Side-chain substitutions in an antibody Fv against a histidine kinase

The starting design is an antibody Fv modelled against a histidine kinase from Pseudomonadota, or possibly a single domain of it. Nothing here has been measured: all structures and all effects on binding are computed.

Target sequence: MRSAPPQILYIEDNPVNQLVVEELVAQRPHLQLSCSPDGASGLEAARRQHPQLILLDMQLPDMDGYEVMRLLQADALTAGIPCIALSANAMPEDIRRALAAGFAAYWTKPIDFKAFLAGLDERFPADA

Starting design: VH: QVQLVQSGAEVKKPGASVKVSCKAFGYTFDINIIHWVRQAPGQGLEWVGWILLGLSLINYAQKFQGRVTMTRDTSISTAYMELSRLRSDDTAVYYCARFDLEYNPLEIWGQGTMVTVSS VL: DIQMTQSPSSVSASVGDRVTIACRASESVRSYLNWYQQRPGKAPQLLIYAASNLQSGVPSRFSGSGSGTDFTLTINSLQPEDFATYYCQQGHGVNITFGGGTKLEIK

Backbone model:
């Protein structure tokens, strides 16, 4: 097994949401998760860790998710990292705007556990 | 419509245990966090803990560590809170309440279960 | 745990009055502050979530404001059904906590 496991960065300020996603990702032992509590720390973590996926809560305390995405794309170290928006806003125009801004997907809250894991499995299948 | 229905009132002696049930209707059970909150007569609201019904995640208030156990039965959409080694100051109405995973508001409340501890 | 201090502990007011209730957190809870109304003998009901958002079905005479550590619930033009106890609650931490409550009584 064992090049380094794919690293997922979850940018989320709510500690209960962090615990939920940590428990979900723990059901996939081939993946690793780290959490950052705000946009600024998330941007710094993305540069340092170079994760294979960013899960981005669109409602952060210091900046909105679109500003985080713009800053990720402006930095050559992070511009290629796929980023999934997580949001309680489920209107079709919200989804279209996020995809047009370059998010790889838009997942709605509250988190559907089966759909969340299926989305990770699609991106990071366990061993071929 | 989402609804939480709790078990009926209980009278217990000091040293006994009580187990209160909270059945959820009209909602996807596995994404709910159920909080337990109690209120002694004439007093304010006191948080006891929460359980995430779809995963094995539980968190108790420090005051209740070692005396409280929260469980669930997903097949019947029911959460339970058991409090052991009861004392007279555990006399209270015990509420279950649910929230979504944003802002943690307690949006839906059960009707409350009066637990009276007296000798 | 984040301590929540409500003031005043009680207030007497008349129908038609404007009432303001304060809630202070011991550390920043950002906008993770919720307000509840509890009528005698009833379970609490959510009024306001995320500091300022009215829950569905709550009359517009209720409003919330604040962020960080200092929050306010305002009731404009008090109605007879508003005489109840009001609680704030922080939802920022894994452990939630409630304020001590404010009892609103008819004058």
């Amino acid at each position: 097994m064992r090049s380094a496991p794919p690293q997922i960065l979850y940018i989320e300020d709510n500690p209960v949401n962090q615990l939920v996603v940590e428990e979900l990702v723990a059901q996939r032992p081939h993946l690793q998760l780290s959490c950052s509590p705000d946009g600024a720390s998330g941007l710094e973590a993305a540069r340092r860790q170079h994760p294979q996926l960013i899960l981005l809560d669109m409602q952060l305390p210091d900046m909105d998710g679109y500003e985080v995405m713009r800053l990720l794309q402006a930095d050559a170290l992070t511009a290629g990292i796929p980023c999934i928006a997580l949001s309680a806003n489920a209107m079709p125009e919200d989804i279209r705007r996020a995809l047009a801004a370059g998010f790889a997907a838009y997942w709605t809250k509250p988190i559907d556990f089966k759909a969340f894991l299926a989305g990770l499995d699609e991106r990071f299948p366990a061993d071929a | 419509q989402v609804q939480l229905v709790q078990s009926g009132a209980e009278v217990k002696k000091p040293g006994a245990s009580v187990k209160v049930s909270c059945k959820a209707f009209g909602y996807t059970f596995d994404i709910n966090i159920i909080h337990w909150v109690r209120q002694a007569p004439g007093q304010g609201l006191e948080w006891v803990g929460w359980i995430l019904l779809g995963l094995s995640l539980i968190n108790y208030a420090q005051k209740f560590q070692g005396r409280v156990t929260m469980t669930r039965d997903t097949s019947i959409s029911t959460a339970y809170m058991e409090l052991s080694r009861l004392r007279s100051d555990d006399t209270a109405v015990y509420y279950c309440a649910r929230f979504d995973l944003e802002y943690n508001p307690l949006e839906i409340w059960g009707q409350g279960t009066m637990v009276t501890v007296s000798s | 745990d984040i301590q929540m201090t409500q003031s005043p502990s009680s207030v007497s007011a008349s129908v038609g009055d404007r009432v303001t209730i304060a809630c202070r957190a011991s550390e920043s809870v950002r906008s993770y502050l919720n307000w509840y109304q509890q009528r005698p003998g009833k379970a609490p009901q959510l009024l306001i979530y995320a500091a300022s958002n009215l829950q569905s079905g709550v009359p517009s005479r209720f409003s919330g404001s604040g962020s960080g550590t200092d929050f306010t619930l305002t009731i404009n033009s008090l109605q007879p059904e508003d005489f109840a106890t009001y609680y704030c609650q922080q939802g920022h931490g894994v452990n939630i906590t409630f304020g001590g409550g404010t009892k609103l009584e008819i004058k």

Binder residues carry H: for the heavy chain or L: for the light chain, and target residues have no prefix. Numbering is sequential along each chain. Each step modifies the parent, the best design so far.

At the start, CDR-H2 lays leucines against a helical surface of the target: H:L52 on V20 and F113, H:L55 on E23, L24 and F113, and H:L57 on L19 and E23. In CDR-H1, H:I31 rests against P110 and F113. In CDR-H3, H:L101 touches V20 and makes a backbone hydrogen bond to N17, while H:E102 forms a salt bridge with K109 but lies near the like charge of D57. On the light chain, L:R30 pairs with D13 and touches P61, L:Y32 hydrogen-bonds to D13 and contacts N14, and L:V94 covers P15 and L19.

Step 1. H:L52N + H:G54K + H:P105S + L:Y32W is computed to be strongly unfavorable, and the starting design remains the parent. The variant cannot be placed reliably, so its contacts are unknown. Putting a polar amide where H:L52 meets V20 and F113 is a plausible cost, but the substitutions cannot be separated.

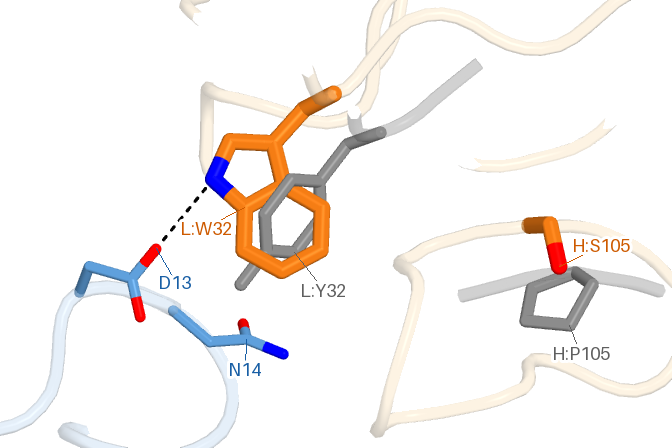
L:Y32W and H:P105S with target D13 and N14, showing old side chains in gray, new ones in orange and target residues in blue. Here and below, any dashes link polar atoms that lie close in one sampled model; a bond that most other predictions lack is treated as absent in the text.

Step 2. For H:T28I + H:I31T + H:S56G + L:Y32W, the predicted effect is positive, and all four substitutions carry forward. Threonine, branched like isoleucine, keeps position H:31 against P110 and F113. Positions H:28 and H:56 have no consistent contact before or after, and L:W32 gives up the tyrosine's contacts with D13 and N14. The contacts do not explain the gain.

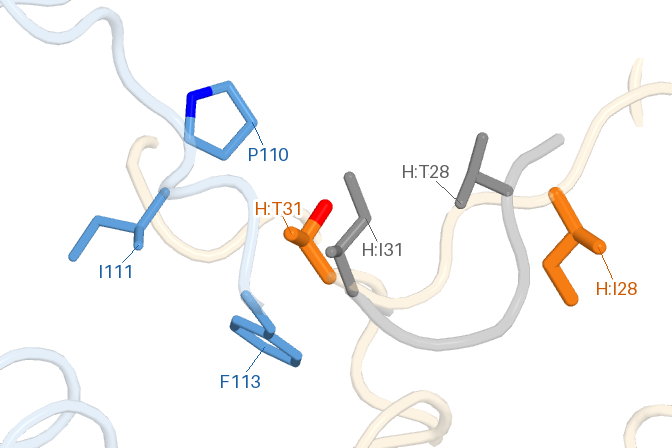
H:I31T and H:T28I with target P110, I111 and F113.

Step 3. H:T31I + H:L101S is computed to be about neutral, so the parent stays. Either residue at H:31 lies against P110 and F113. H:S101 loses the leucine's packing with V16 and V20 but keeps the parent's backbone hydrogen bond to N14, a kind of bond that needs no particular side chain. Elsewhere, L:W32 gains contact with N14 and H:E102 stops packing against K109, so gains and losses may offset each other.

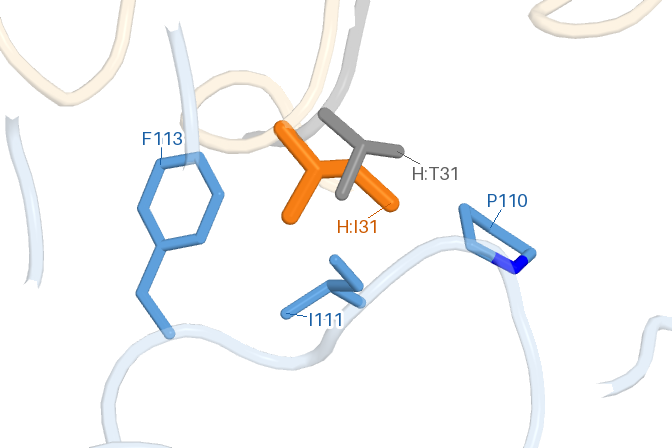
H:T31I with target P110, I111 and F113.

Step 4. H:D100N + L:V94W has a strongly negative predicted effect and is dropped. No dependable binding position emerges. In the parent, L:V94 fits against P15 and L19, where a bulky indole may lack room. H:D100 has no stable target contact, but removing its charge could also disturb CDR-H3.

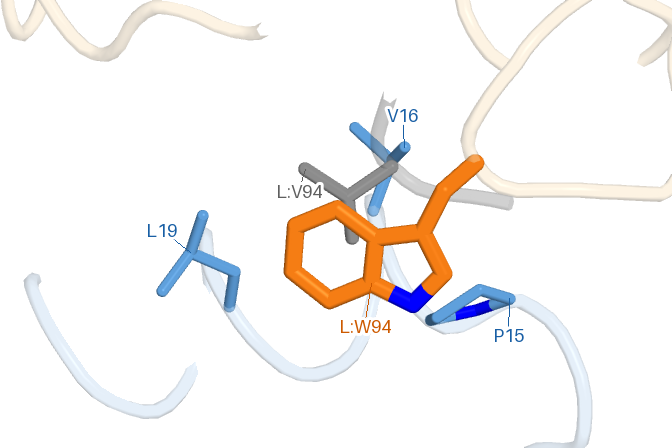
L:V94W with target P15, V16 and L19.

Step 5. H:L55E + H:L57M is computed to be highly unfavorable, and the parent is kept. There, H:L55 contacts L24 and F113, and H:L57 contacts V20 and E23; the variant's placement is uncertain. A carboxylate on this nonpolar patch, near acidic E23, is the likelier problem, although the methionine may contribute.

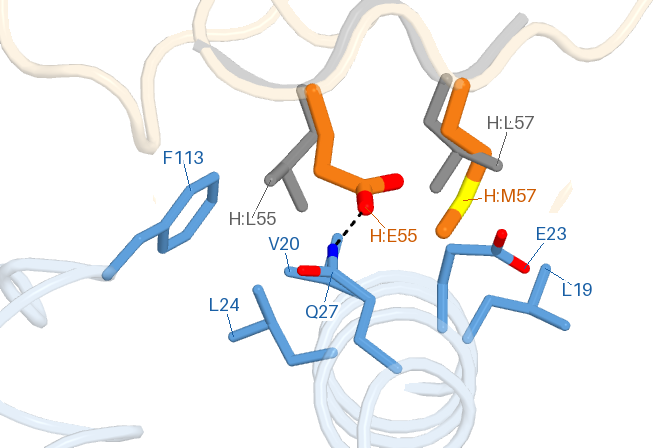
H:L55E and H:L57M with target L19, V20, E23, L24, Q27 and F113.

Step 6. With H:T31I + H:I33V + H:E102Q + L:G93L, the predicted effect is strongly negative, and nothing carries forward. The complex is too uncertain to read new contacts from. Glutamine cannot keep the salt bridge between H:E102 and K109, and leucine adds bulk where L:G93 just grazes P15. Either could matter, as could shortening H:I33 beside V16.

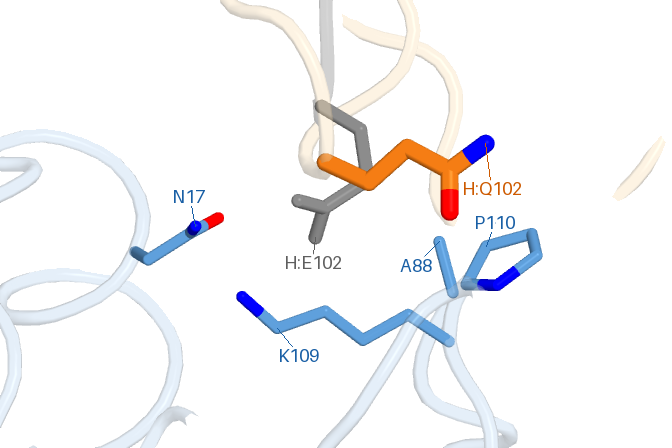
H:E102Q with target N17, A88, K109 and P110.

Step 7. H:F29S + H:G54Q + L:V94T is computed to be strongly favorable and becomes the parent. H:S29 meets P110, which the phenylalanine does not, and H:Q54 lies against F113, which glycine hardly reaches. L:T94 preserves the contacts with P15 and L19. Nearby, H:D30 gains a hydrogen bond to the F113 backbone, though it also approaches acidic D112. H:T31 leaves P110, and L:W32 picks up N14. A fuller grip around F113 probably helps, but no single substitution can be credited.

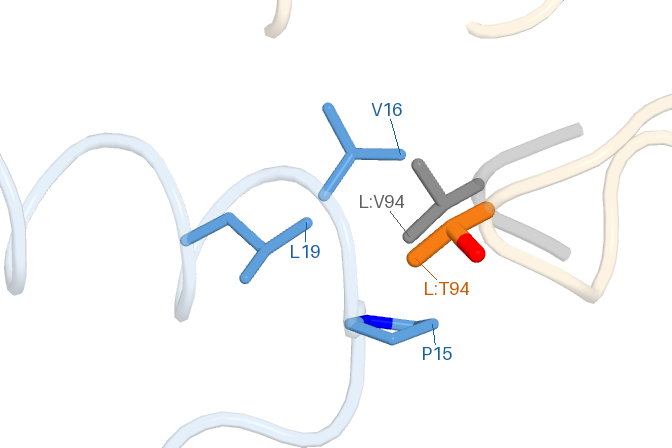
L:V94T with target P15, V16 and L19.

Step 8. H:L57H + L:W32R + L:T94M has a negative predicted effect, so the parent stands. H:H57 keeps L19 and hydrogen-bonds to E23, L:R32 trades contact with N14 for a salt bridge to D13, and L:M94 keeps P15 while shifting from L19 to V16. Meanwhile H:L52 loses F113 and H:L55 loses L24. The new polar bonds, which must compete with water, apparently do not repay the lost hydrophobic packing.

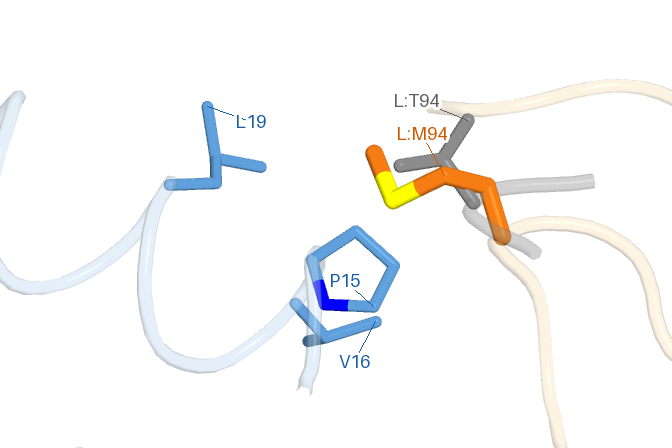
L:T94M with target P15, V16 and L19.

Step 9. H:N32L + H:P105S is computed to be favorable, and both substitutions enter the parent. Neither position holds a target contact before or after. However, H:F99 now meets V16, H:L101 gains a backbone hydrogen bond to N14, and L:W32 reaches P15. The benefit seems indirect, perhaps through the way the loops settle.

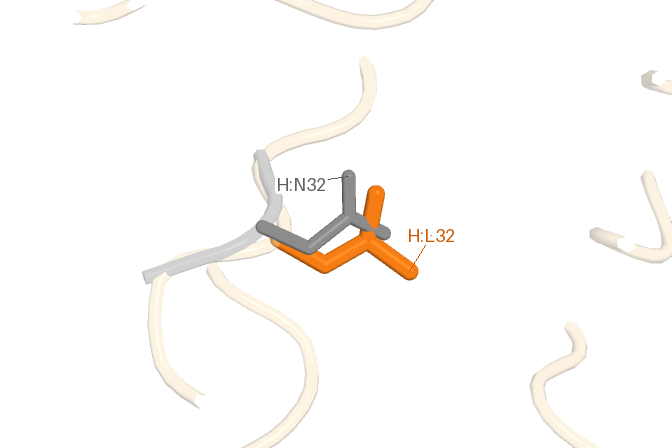
H:N32L, with no target residue close enough to be drawn.

Step 10. For H:D30Y + H:T31V + H:L52A + H:Q54M, the predicted effect is sharply negative, and the parent is retained. The binder sits differently. H:Y30 touches F113 and K114 without the aspartate's hydrogen bond, and H:V31 loses F113. H:A52 leaves V20 and F113 for E23, while H:M54 moves from F113 to E23, A26 and Q27. Changing so many neighbors of F113 together probably loosens an anchor for the whole Fv.

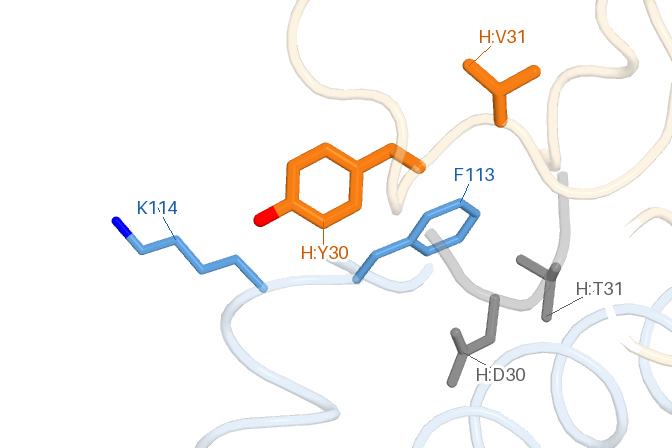
H:D30Y and H:T31V with target F113 and K114, the parent overlaid on the variant's pose.

Step 11. H:Q54M + H:G56N + L:H92A leaves the prediction essentially unchanged and is not adopted. Methionine lies against F113 as glutamine does, which suggests that it is not by itself responsible for step 10. Position H:56 still makes no lasting contact, and either residue at L:92 only brushes P15.

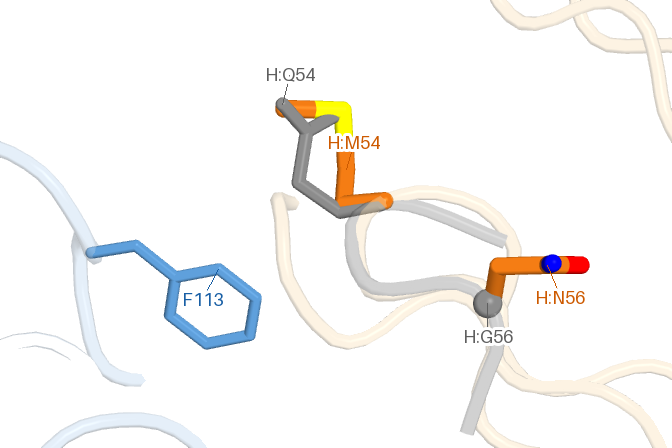
H:Q54M and H:G56N with target F113.

Step 12. H:T31I + H:Q54E + H:N104G + L:W32Y is computed to be very unfavorable and is discarded. Positions H:31 and H:54 still touch F113, but glycine removes the hydrogen bond from H:N104 to N14. L:Y32 hydrogen-bonds to D13 in place of the tryptophan's packing across D13, N14 and P15. H:L52 loses V20, H:F99 loses V16, and H:L57 slides from L19 to V20. A weaker hold around N14 may be to blame, as may the added charge beside F113.

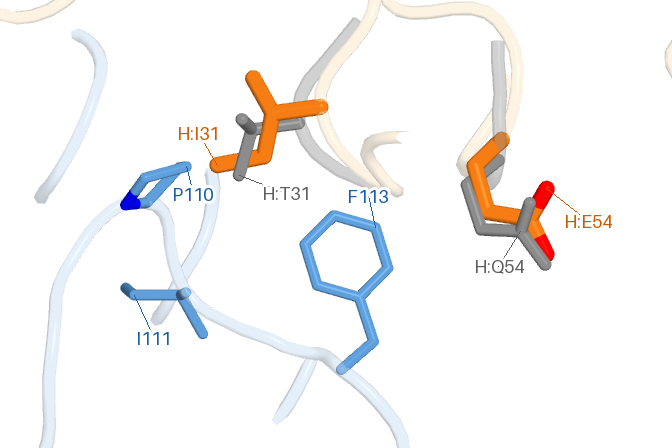
H:T31I and H:Q54E with target P110, I111 and F113.

Step 13. With H:L53I + L:A51I + L:G93T + L:T94V, the predicted effect is roughly neutral, and the parent stays. Positions H:53 and L:51 remain off the interface, and L:T93 only skims P15. L:V94 keeps P15 and L19 and adds V16, consistent with valine and threonine being interchangeable here because of their similar shape.

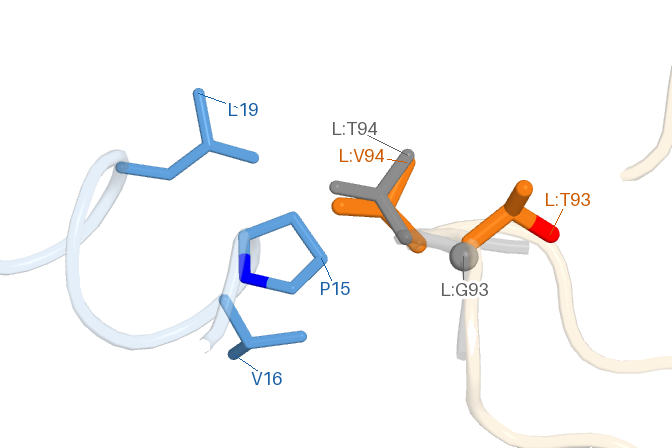
L:T94V and L:G93T with target P15, V16 and L19.

Step 14. H:L55R + H:F99L + H:L101N has a large negative predicted effect and is set aside. The variant has no trustworthy placement. Arginine puts a charge where H:L55 meets E23, L24 and F113, while the other substitutions alter side chains resting on V16. Together with step 5, this suggests that H:55 suits neither charge, although neither is tested alone.

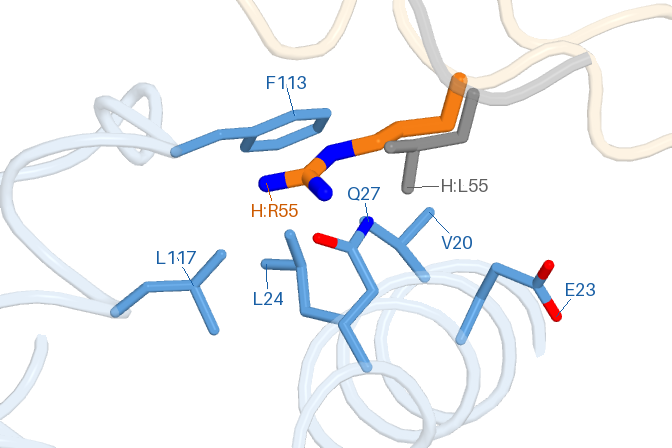
H:L55R with target V20, E23, L24, Q27, F113 and L117, the variant overlaid on the parent's pose.

Step 15. L:H92A + L:T94V + L:I96T is computed to be about neutral, leaving the parent in place. Valine again covers P15 and L19, L:92 stays at the fringe of P15, and L:96 has no regular contact in either form. Little changes at the interface.

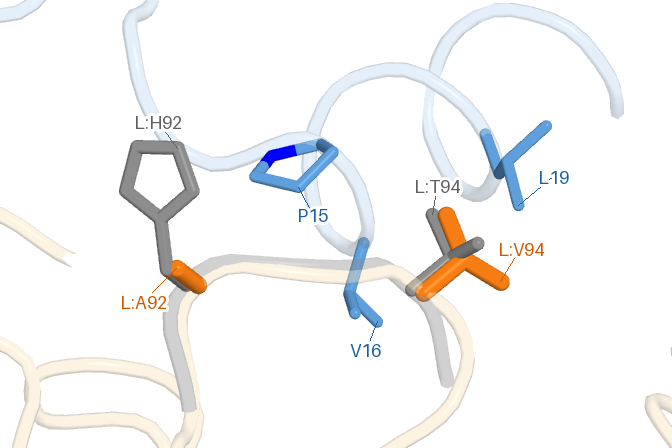
L:T94V and L:H92A with target P15, V16 and L19.

Step 16. For H:S29R + H:L57I + H:L101R + H:N104S, the predicted effect is strongly negative, and the parent is kept. No reliable complex is obtained. All four positions touch the target in the parent: H:S29 at P110, H:L57 at L19 and E23, H:L101 at N14, V16 and N17, and H:N104 at N14. Long, charged arginines may fit poorly, and serine may be too short to reach N14.

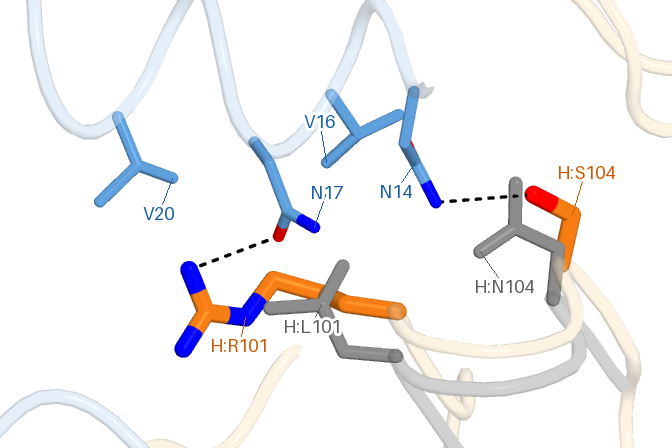
H:L101R and H:N104S with target N14, V16, N17 and V20.

Step 17. H:S29M + L:R30K has no clear predicted effect and is not carried forward. H:M29 touches P110 as serine does. L:K30 loses the arginine's salt bridge to D13 and its contact with P61, and L:W32 loses D13 and P15. These light-chain contacts therefore appear to contribute little.

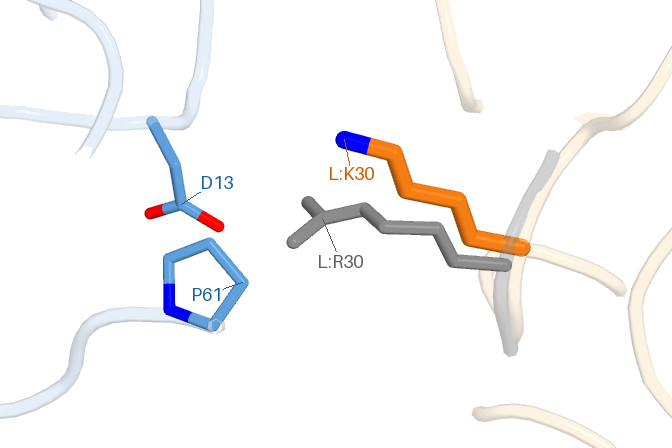
L:R30K with target D13 and P61.

The best design overall comes from step 9, and its predicted binding is far more favorable than that of the start. It carries H:T28I + H:F29S + H:I31T + H:N32L + H:G54Q + H:S56G + H:P105S + L:Y32W + L:V94T.

Final design: VH: QVQLVQSGAEVKKPGASVKVSCKAFGYISDTLIIHWVRQAPGQGLEWVGWILLQLGLINYAQKFQGRVTMTRDTSISTAYMELSRLRSDDTAVYYCARFDLEYNSLEIWGQGTMVTVSS VL: DIQMTQSPSSVSASVGDRVTIACRASESVRSWLNWYQQRPGKAPQLLIYAASNLQSGVPSRFSGSGSGTDFTLTINSLQPEDFATYYCQQGHGTNITFGGGTKLEIK

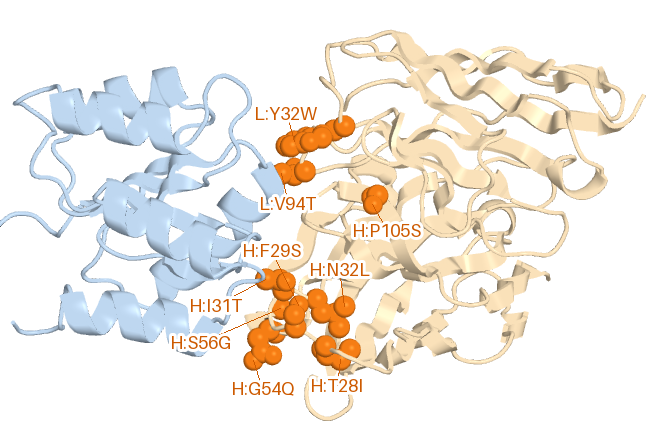
The whole final complex, with the target in pale blue, the binder in pale orange and side chains that differ from the start as orange spheres.

The predictions favor a binder that covers the nonpolar surface of V16, L19, V20, L24 and F113. Leucines at H:52, H:55 and H:57 do much of this, with aromatic H:W50 on V16 and L19 and H:F99 on V16. Around F113, the favored arrangement has H:D30 bonded to the target backbone, threonine or isoleucine at H:31, and a long, uncharged glutamine or methionine at H:54. Serine or methionine at H:29 serves for P110. At N14, it has hydrogen bonds from H:N104 and the H:101 backbone, with L:W32 alongside, while a small branched valine or threonine at L:94 suits P15 and L19.

The predictions disfavor combinations that put charge at H:55, make H:52 small or polar, enlarge L:94, or shorten H:N104, although each of these is inferred from grouped substitutions. They give little reason to trade hydrophobic packing for a salt bridge to D13. They also show that positions off the interface, such as the pair H:32 and H:105, can help without touching the target.